The target is a putative SCF ubiquitin ligase SKP1 component from Oxymonadida.

Target sequence: MADSIKIKTKEGTIFTLPKNVALMCNQIKTAIENAEGDDIDLQNLGAAEMGKVVEWLNKHFEFDHAPARNEAEVKAYDEGFFDSLNVEGDKTLIFQTVLAANFLDIKPLVDLICAGIAKLLKGKKPEQIRAEFGIKNDFTPEEEKRIRAETAWLYK

Starting minibinder sequence: GDDDEEEIFELYLILYHIVKKGAEKQIKEIEKVLKELDDDDDKKDKKKRRLLRKMLKKQKKAFRKLVRALMELIFEDADDFDDDDDVFKIIRRR

The predicted pose of the binder on its target:
């Protein structure tokens, strides 16, 4: 078996990862176990978010295999990593990256980005968030009623 | 009061919208690939179809967990939790 794998995004961009780094993604681990070969075509992921995922995976592989793990260094790296996703005026990359991490089943990366999103939203009004993210409410009253029923647990 | 509850719902609705629309795009791309593979009887394509169906099932369920995890972090005050806490552990407190 080759020592690396290639991941092709929807734009056709190819990321090459050492296999042991790629195994940090449970979805890629599954693909390798199903004998899909060394090339994985992920048409549902874009190059921008995949690039950020690969960057994080490589760095965390280094942390995980260092002779001594420095937790302050890991924390500082992760904070800077989230900051690099938080482009002023455009929050698209944050959500693209968390969705990619969630799809690839990279639990610590999902946790990191979710914590960062929560800190960004804390204390902000919905109107501010909608303006910042460019989100219009286009749900029908019937859809809102159904969604509201799902949130009863939040109030109690 | 009622103003607080409406603000909470609006936040949930915003996150639900963003995450659901992103997940729907991913689901649509996987379904497109599956349709193309269903027209081919090659053994290699059979394994790829099985993998993509597994991914599709997981993706259809995953976005709701993500939205819930985000809401729990916001309302549980993320500053009170260790930075390496599993986001899904917060959900299980309920």
């Amino acid at each position: 078996m080759a020592d690396s794998i290639k991941i092709k995004t929807k734009e056709g961009t190819i990321f090459t990862l050492p296999k042991n780094v790629a195994l940090m993604c449970n979805q890629i681990k599954t693909a390798i176990e199903n004998a899909e070969g060394d090339d994985i075509d992920l048409q549902n992921l874009g190059a921008a978010e995949m690039g950020k995922v690969v960057e994080w995976l490589n760095k965390h592989f280094e942390f995980d295999h260092a002779p001594a793990r420095n937790e302050a260094e890991v924390k500082a790296y992760d904070e800077g990593f989230f900051d690099s996703l938080n482009v002023e005026g455009d929050k698209t990359l944050i959500f693209q990256t968390v969705l990619a991490a969630n799809f690839l089943d990279i639990k610590p990366l999902v946790d990191l980005i979710c914590a960062g999103i929560a800190k960004l939203l804390k204390g902000k009004k919905p109107e501010q968030i909608r303006a910042e993210f460019g989100i219009k409410n286009d749900f029908t009253p019937e859809e809102e009623k159904r969604i509201r029923a799902e949130t009863a647990w939040l109030y109690k | 009061g009622d103003d607080d509850e409406e603000e909470i719902f609006e936040l949930y609705l915003i996150l639900y919208h963003i995450v659901k629309k992103g997940a729907e795009k991913q689901i649509k791309e996987i379904e497109k690939v599956l349709k193309e593979l269903d027209d081919d009887d090659d053994k290699k394509d059979k394994k790829k179809r099985r993998l993509l169906r597994k991914m599709l099932k997981k993706q259809k369920k995953a976005f709701r967990k993500l939205v819930r995890a985000l809401m729990e972090l916001i309302f549980e005050d993320a500053d009170d939790f260790d930075d390496d806490d599993d986001v899904f552990k917060i959900i299980r407190r309920r």

All structures and binding effects described here are computed predictions, not measurements.

What happens when the binder takes p.Asp2Lys and p.Glu7Arg in helix 1 and p.Leu51Lys in helix 2?

Prediction: The variant comes out behind the starting design, which remains the parent. Glu7 forms a salt bridge with target Lys125 and rests against Pro126, whereas arginine, with the opposite charge, finds no lasting partner. Leu51 lies against target Ala31 and Glu36, but lysine only grazes Glu36. Position 2 makes no stable contact either way, so the other mutations are the likelier causes.

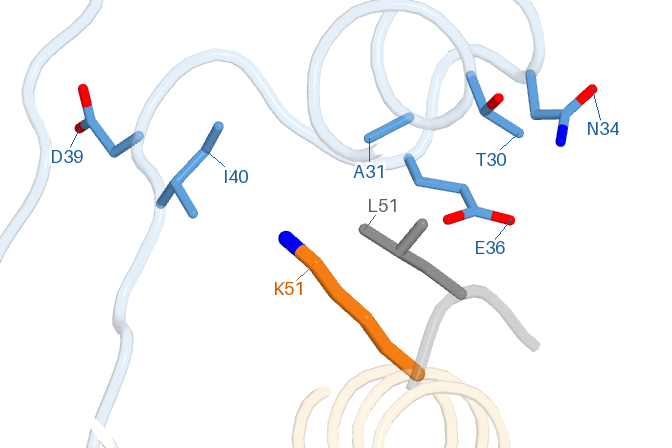
Binder mutation p.Leu51Lys, with the old side chain in gray, the new one in orange, and target residues including Ala31, Asn34 and Glu36 in blue. Each close-up shows one of several predicted models, with close polar atoms joined by dashes; the discussion ignores those that don't recur across predictions.

How does p.Leu51Lys fare alongside p.Met55Ile, one turn along helix 2?

Prediction: Predicted affinity is lower than the parent's. Lys51 loses hold of the target altogether. Met55 reaches target Gln27 and Phe103, while the shorter, branched isoleucine keeps only Phe103. Lysine at 51 has now twice given up leucine's packing, suggesting a preference for a nonpolar side chain there.

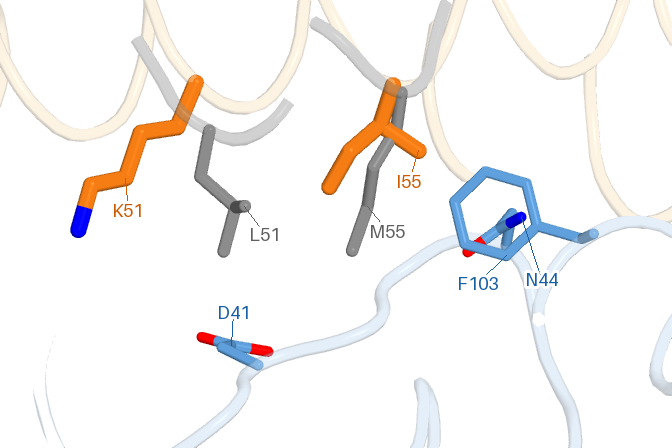
Mutations p.Met55Ile and p.Leu51Lys near target Asp41, Asn44 and Phe103, with the old binder laid onto the new pose.

What do p.Glu6Gln, p.Ile14Phe and p.Glu29His do to helix 1's binding?

Prediction: This variant falls behind the parent. Neutral Gln6 cannot keep the salt bridge to target Arg148. Ile14 nestles among target Pro126, Ile129 and Arg130, but phenylalanine meets Ile135 instead, perhaps because its ring is too large for the original niche. His29 adds a hydrogen bond to the backbone of target Gln43, which apparently does not compensate.

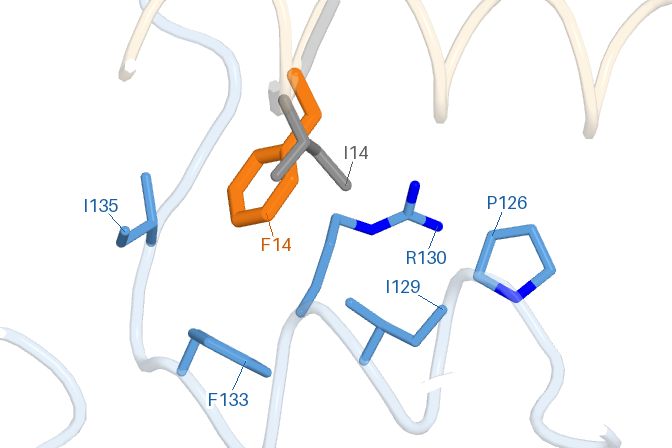
Mutation p.Ile14Phe with target Pro126, Ile129, Arg130, Phe133 and Ile135.

What follows from p.Ile14Leu in helix 1 with p.Ile74Phe in helix 2?

Prediction: Modelled affinity is lower. Leu14 keeps target Arg130 and reaches Ile135 but leaves Pro126 and Ile129. Ile74 spans target Ala118 and Leu121, whereas phenylalanine contacts only Leu121. Both mutations preserve hydrophobicity, so shape is the probable issue, though their shares cannot be separated here.

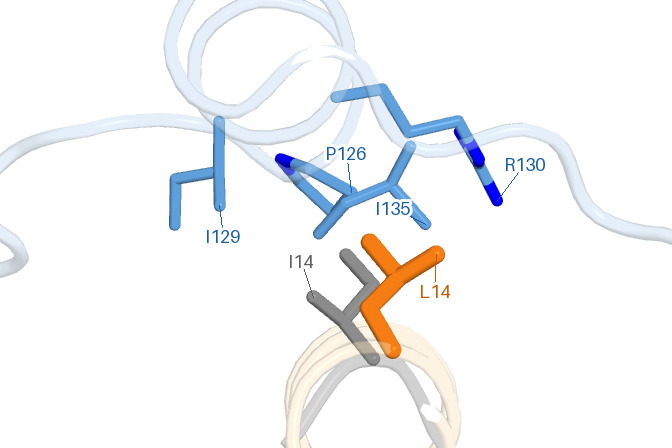
Mutation p.Ile14Leu beside target Pro126, Ile129, Arg130 and Ile135.

And if p.Ile14Leu is paired with p.Leu11Val, also in helix 1?

Prediction: The variant is about level with the parent, which is retained. Val11 settles against target Ile129, which leucine only brushed. This time Leu14 keeps target Pro126, Ile129 and Arg130 while adding Ile135. Leucine can therefore be tolerated at 14, hinting that the previous loss came from Phe74, or that the smaller Val11 makes room.

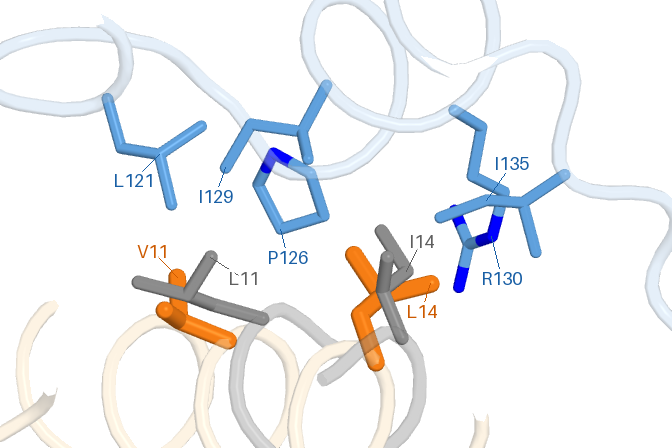
Mutations p.Ile14Leu and p.Leu11Val with target Leu121, Pro126, Ile129, Arg130 and Ile135.

How does the binder respond to p.Lys21Tyr and p.Gln26His in helix 1?

Prediction: It comes out behind the parent. Lys21 pairs with target Asp138, and uncharged tyrosine gives up that salt bridge without finding another partner. His26 keeps glutamine's contact with target Asn44 and adds Leu99. The lost charge pair is the more visible cost, although histidine may contribute.

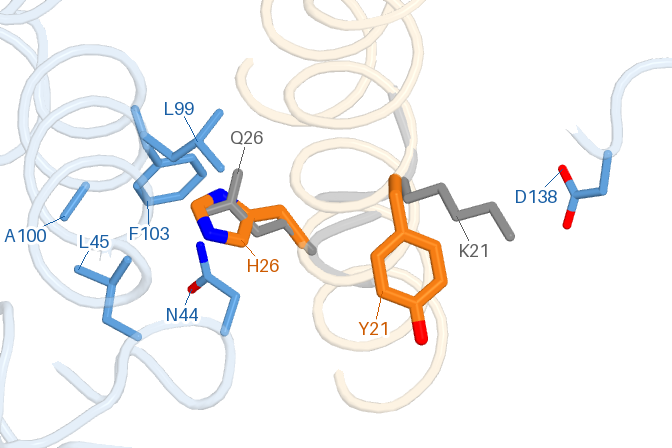
Mutations p.Gln26His and p.Lys21Tyr with target residues including Asn44, Leu99 and Asp138.

What is the effect of p.Glu72Lys and p.Ile74Glu in helix 2?

Prediction: Computed affinity is lower. Neither residue at 72 engages the target consistently. Glu74 stays by target Leu121 but loses Ala118, as phenylalanine did, and brings a charge to a nonpolar patch. A compact hydrophobic side chain seems to suit this spot better than either replacement.

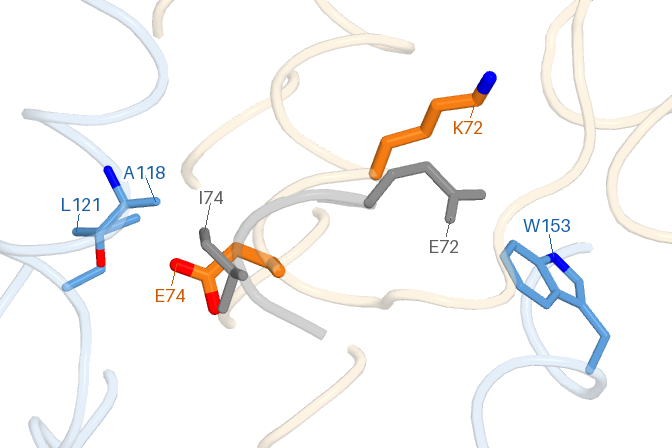
Mutations p.Ile74Glu and p.Glu72Lys with target Ala118, Leu121 and Trp153.

Where do p.Leu13Trp and p.Gln26Ser, both in helix 1, leave the design?

Prediction: They leave it behind the parent. Trp13 retains leucine's contacts with target Phe139 and Ile147 but loses Glu144. Ser26 gains hydrogen bonds to target Asn44. Elsewhere, binder Tyr12 leaves target Ile147, and binder Glu24 approaches the like-charged target Glu143. The bulky indole may disturb neighboring packing, and the new hydrogen bonds do not rescue the variant.

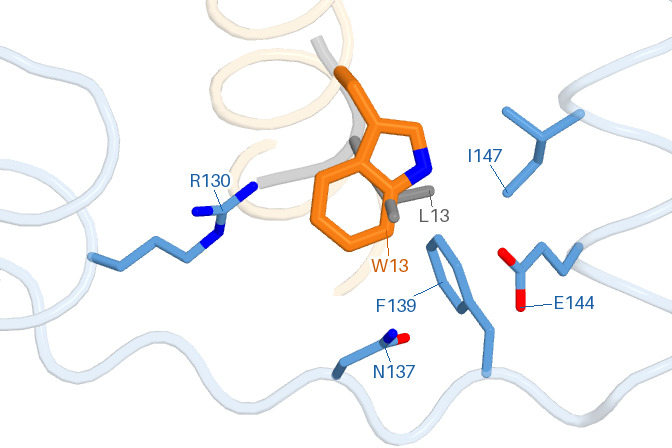
Mutation p.Leu13Trp among target Arg130, Asn137, Phe139, Glu144 and Ile147.

What comes of p.Glu29Lys and p.Ile30Pro in helix 1 with p.Leu66Val in helix 2?

Prediction: Predicted affinity is higher, and this variant becomes the parent with all three mutations. The binder sits differently on the target. Position 29 moves from target Asn44 to Lys10, Pro30 keeps Asn44 while trading Phe103 for Gln43, and Val66 adds Asn102 to leucine's contact with Val98.

Binder Val19 now lies against target Phe95 and Leu99, and the backbone of binder Gly22 hydrogen-bonds to target Gln96. The salt bridges from binder Glu7 and Lys21 disappear, so neither is indispensable. Proline can bend a helix and the smaller valine may allow a closer approach, but no single mutation can be credited.

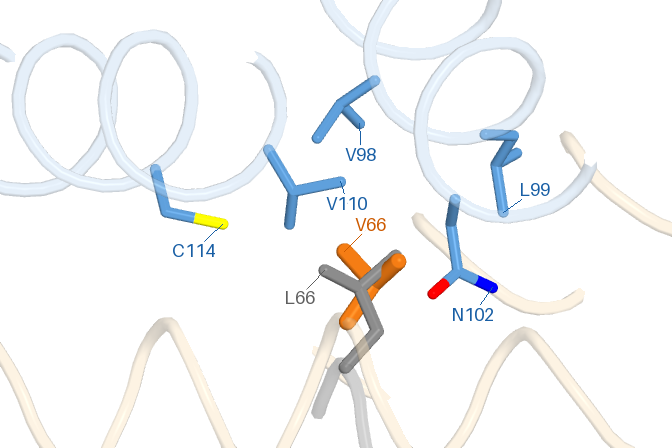
Mutation p.Leu66Val with target Val98, Leu99, Asn102, Val110 and Cys114.

How do p.Phe9Leu and p.Pro30Thr in helix 1 combine with p.Ala62Pro in helix 2?

Prediction: The variant comes out far behind, and the binder changes position. Phe9 covers target Glu144, Ile147, Arg148 and Thr151, whereas leucine meets only Tyr155. Thr30 hydrogen-bonds to target Asn44 but loses proline's contact with Gln43. Pro62 gives up alanine's backbone hydrogen bond to target Asn102. Proline lacks an amide hydrogen and may distort helix 2, though any of these mutations could contribute.

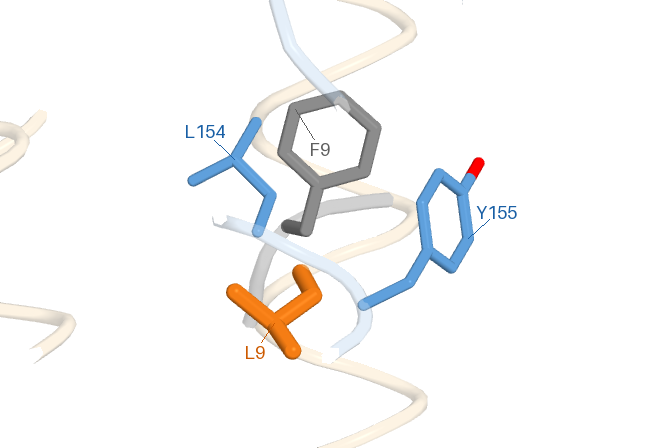
Mutation p.Phe9Leu near target Leu154 and Tyr155, with the old binder laid onto the new pose.

What about p.Glu72Asp in helix 2 with p.Phe88Met in helix 3?

Prediction: Modelled affinity is lower than the parent's. In this parent, Glu72 leans on target Trp153 and Phe88 on target Leu121. The shorter aspartate scarcely reaches Trp153, and methionine makes no lasting contact. Binder Arg64 also loses its packing against target Glu150. Reduced contact around the edge of the interface plausibly explains the drop.

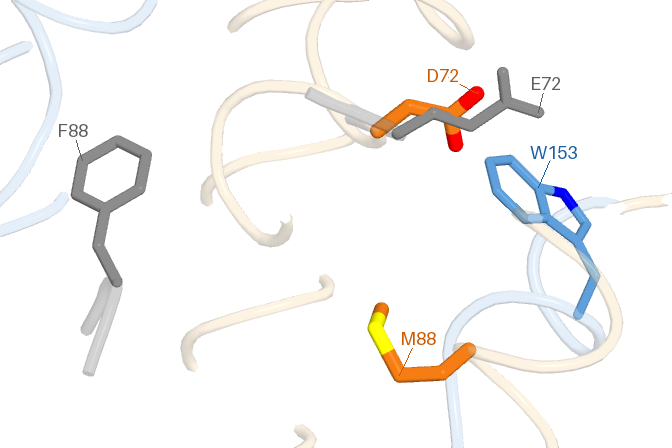
Mutations p.Phe88Met and p.Glu72Asp with target Trp153, the old binder laid onto the new pose.

What results from p.Lys58Ile and p.Arg68Glu in helix 2, plus p.Asp85Gly in a loop?

Prediction: The parent stays ahead. Lys58 hydrogen-bonds to target Gln27 and the backbone of Phe103, lies against Phe103, and forms a salt bridge with Asp105. Isoleucine keeps only the nonpolar contact. Position 68 touches target Trp153 with either charge, and 85 has no regular partner, making the lost lysine network the leading explanation.

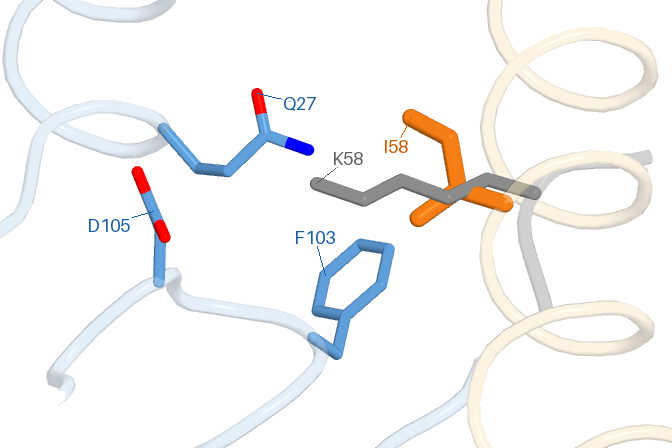
Mutation p.Lys58Ile with target Gln27, Phe103 and Asp105.

How does a variant with p.Tyr12Phe, p.Arg64Ile and p.Val87Tyr, one in each helix, compare?

Prediction: Its predicted affinity is much lower. Tyr12 sits among target Ile147, Thr151, Trp153 and Leu154 and hydrogen-bonds to Glu150. Phenylalanine, lacking the hydroxyl, retains only Thr151. Ile64 loses arginine's salt bridge to the same Glu150, and position 87 moves from target Pro126 to Leu154. Removing these polar partners of Glu150 together may loosen the region, although the bulkier Tyr87 could also interfere.

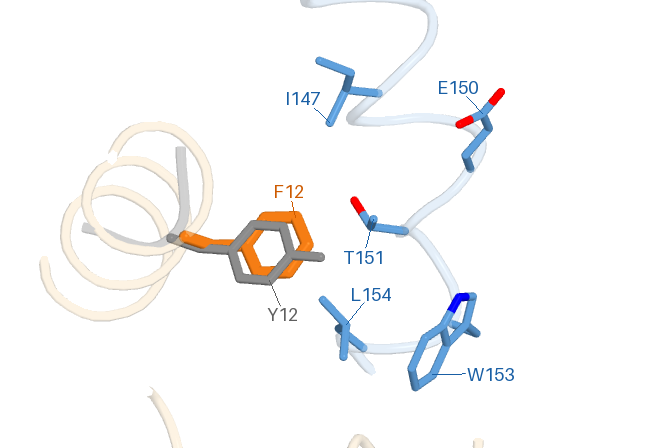
Mutation p.Tyr12Phe with target Ile147, Glu150, Thr151, Trp153 and Leu154.

What do p.Lys29Ala in helix 1 and p.Ala69Lys in helix 2 bring?

Prediction: The variant comes out ahead and becomes the parent, carrying both mutations forward. Ala69 only skims target Cys114, while lysine lies against it and forms a salt bridge with Asp111, despite the nearby positive Lys107. Ala29 keeps the contact with target Lys10 without putting a positive charge beside it. Either the new charge pair or reduced repulsion could account for the gain.

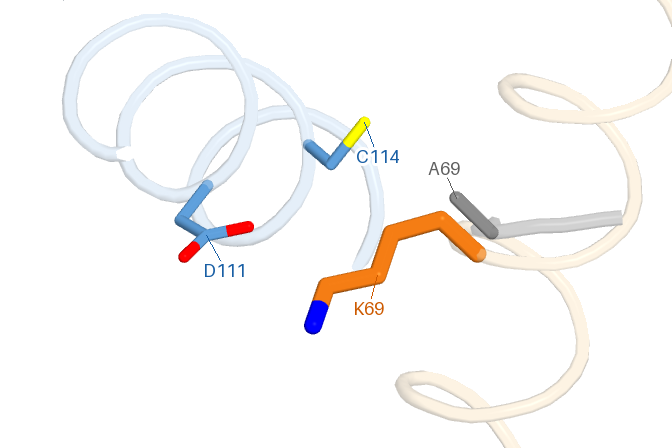
Mutation p.Ala69Lys with target Asp111 and Cys114.

What happens with p.Val19Leu and p.Gly22Ala in helix 1?

Prediction: Predicted affinity is essentially unchanged, and the parent is kept. Leu19 contacts target Phe95 and Leu99 just as valine does. Ala22 preserves the backbone hydrogen bond to target Gln96 and adds contact with Phe95. However, binder Ala23 loses target Leu99 and binder Ile74 loses target Leu121, so gains and losses may cancel.

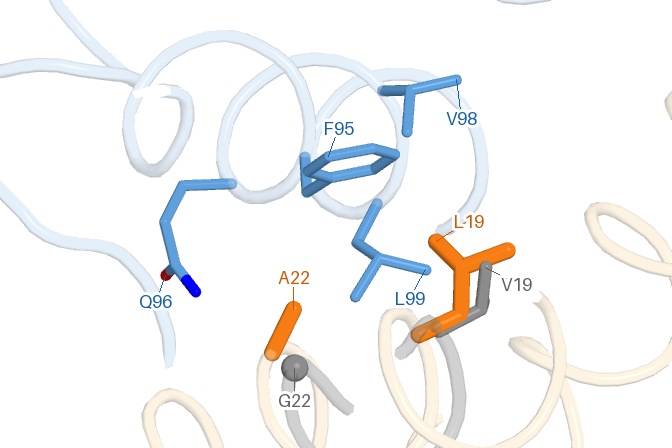
Mutations p.Val19Leu and p.Gly22Ala with target Phe95, Gln96, Val98 and Leu99.

How do p.Gln59Thr in helix 2 and p.Arg94Asn at the binder's C-terminus affect the outcome?

Prediction: The variant roughly ties with the parent, which stays. Gln59 hydrogen-bonds to target Asn44 and rests against Phe103, while the shorter threonine hardly reaches either. Position 94 has no lasting contact before or after. The contacts do not explain the tie, which suggests that Gln59's interactions contribute little.

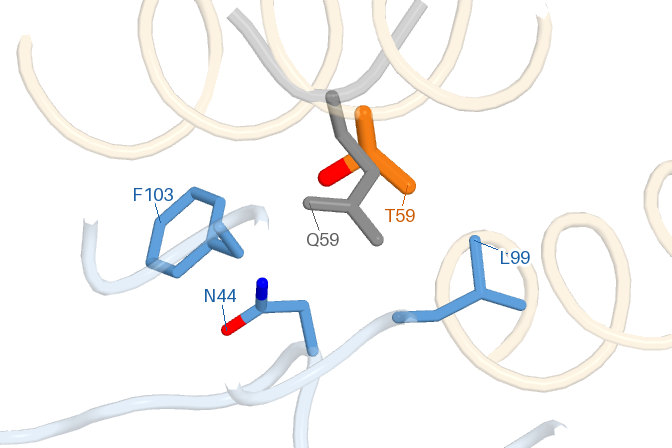
Mutation p.Gln59Thr with target Asn44, Leu99 and Phe103.

What is the result of p.Lys58Asn in helix 2 with p.Phe88Trp in helix 3?

Prediction: Computed affinity is lower. Asn58 only brushes target Gln27, losing lysine's hydrogen bonds, its contact with Phe103 and its salt bridge to Asp105. Position 88 has no stable target contact in this parent or the variant. With isoleucine and asparagine both appearing in losing variants, position 58 seems to need lysine's reach and charge.

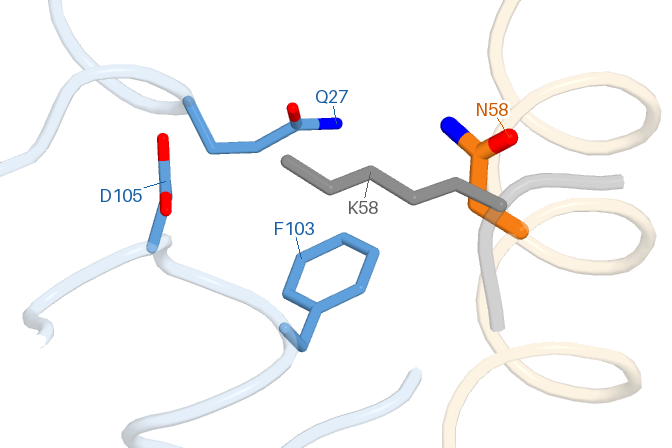
Mutation p.Lys58Asn with target Gln27, Phe103 and Asp105.

The best design overall differs from the start by p.Glu29Ala, p.Ile30Pro, p.Leu66Val and p.Ala69Lys. It comes out far ahead of the starting design in the prediction, and its interface is modelled with confidence.

Final sequence: GDDDEEEIFELYLILYHIVKKGAEKQIKAPEKVLKELDDDDDKKDKKKRRLLRKMLKKQKKAFRKVVRKLMELIFEDADDFDDDDDVFKIIRRR

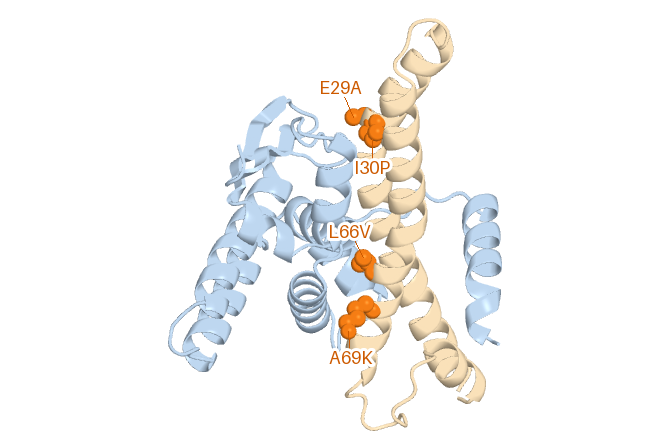
The whole final complex, with the target in pale blue, the binder in pale orange and side chains that differ from the start as orange spheres.

The predictions favor a binder with closely fitted hydrophobic side chains along two helices, supported by polar anchors. On helix 1, they favor Phe9 against target Arg148, Tyr12 against Ile147, Thr151 and Leu154, leucine at 13 against Ile147, and isoleucine or leucine at 14 against Pro126, Ile129 and Arg130. Valine or leucine at 19 suits target Phe95 and Leu99, and glycine or alanine at 22 preserves the backbone bond to Gln96. Ala29 and Pro30 arrive in winning combinations, though neither is tested alone.

On helix 2, they favor nonpolar residues at 51, 55, 66 and 74, with Met55 on target Phe103, Val66 on Val98 and Asn102, and Ile74 on Ala118 and Leu121. Long, positive side chains suit the acidic target sites: Lys58 for Asp105, Arg64 for Glu150 and Lys69 for Asp111.

Because mutations always come in groups, the warnings are inferences too. The predictions argue against large rings at binder positions 13, 14 and 74, lysine at 51, glutamate at 74, proline at 62, short neutral residues at 58, and removing the Tyr12 hydroxyl together with the Arg64 charge.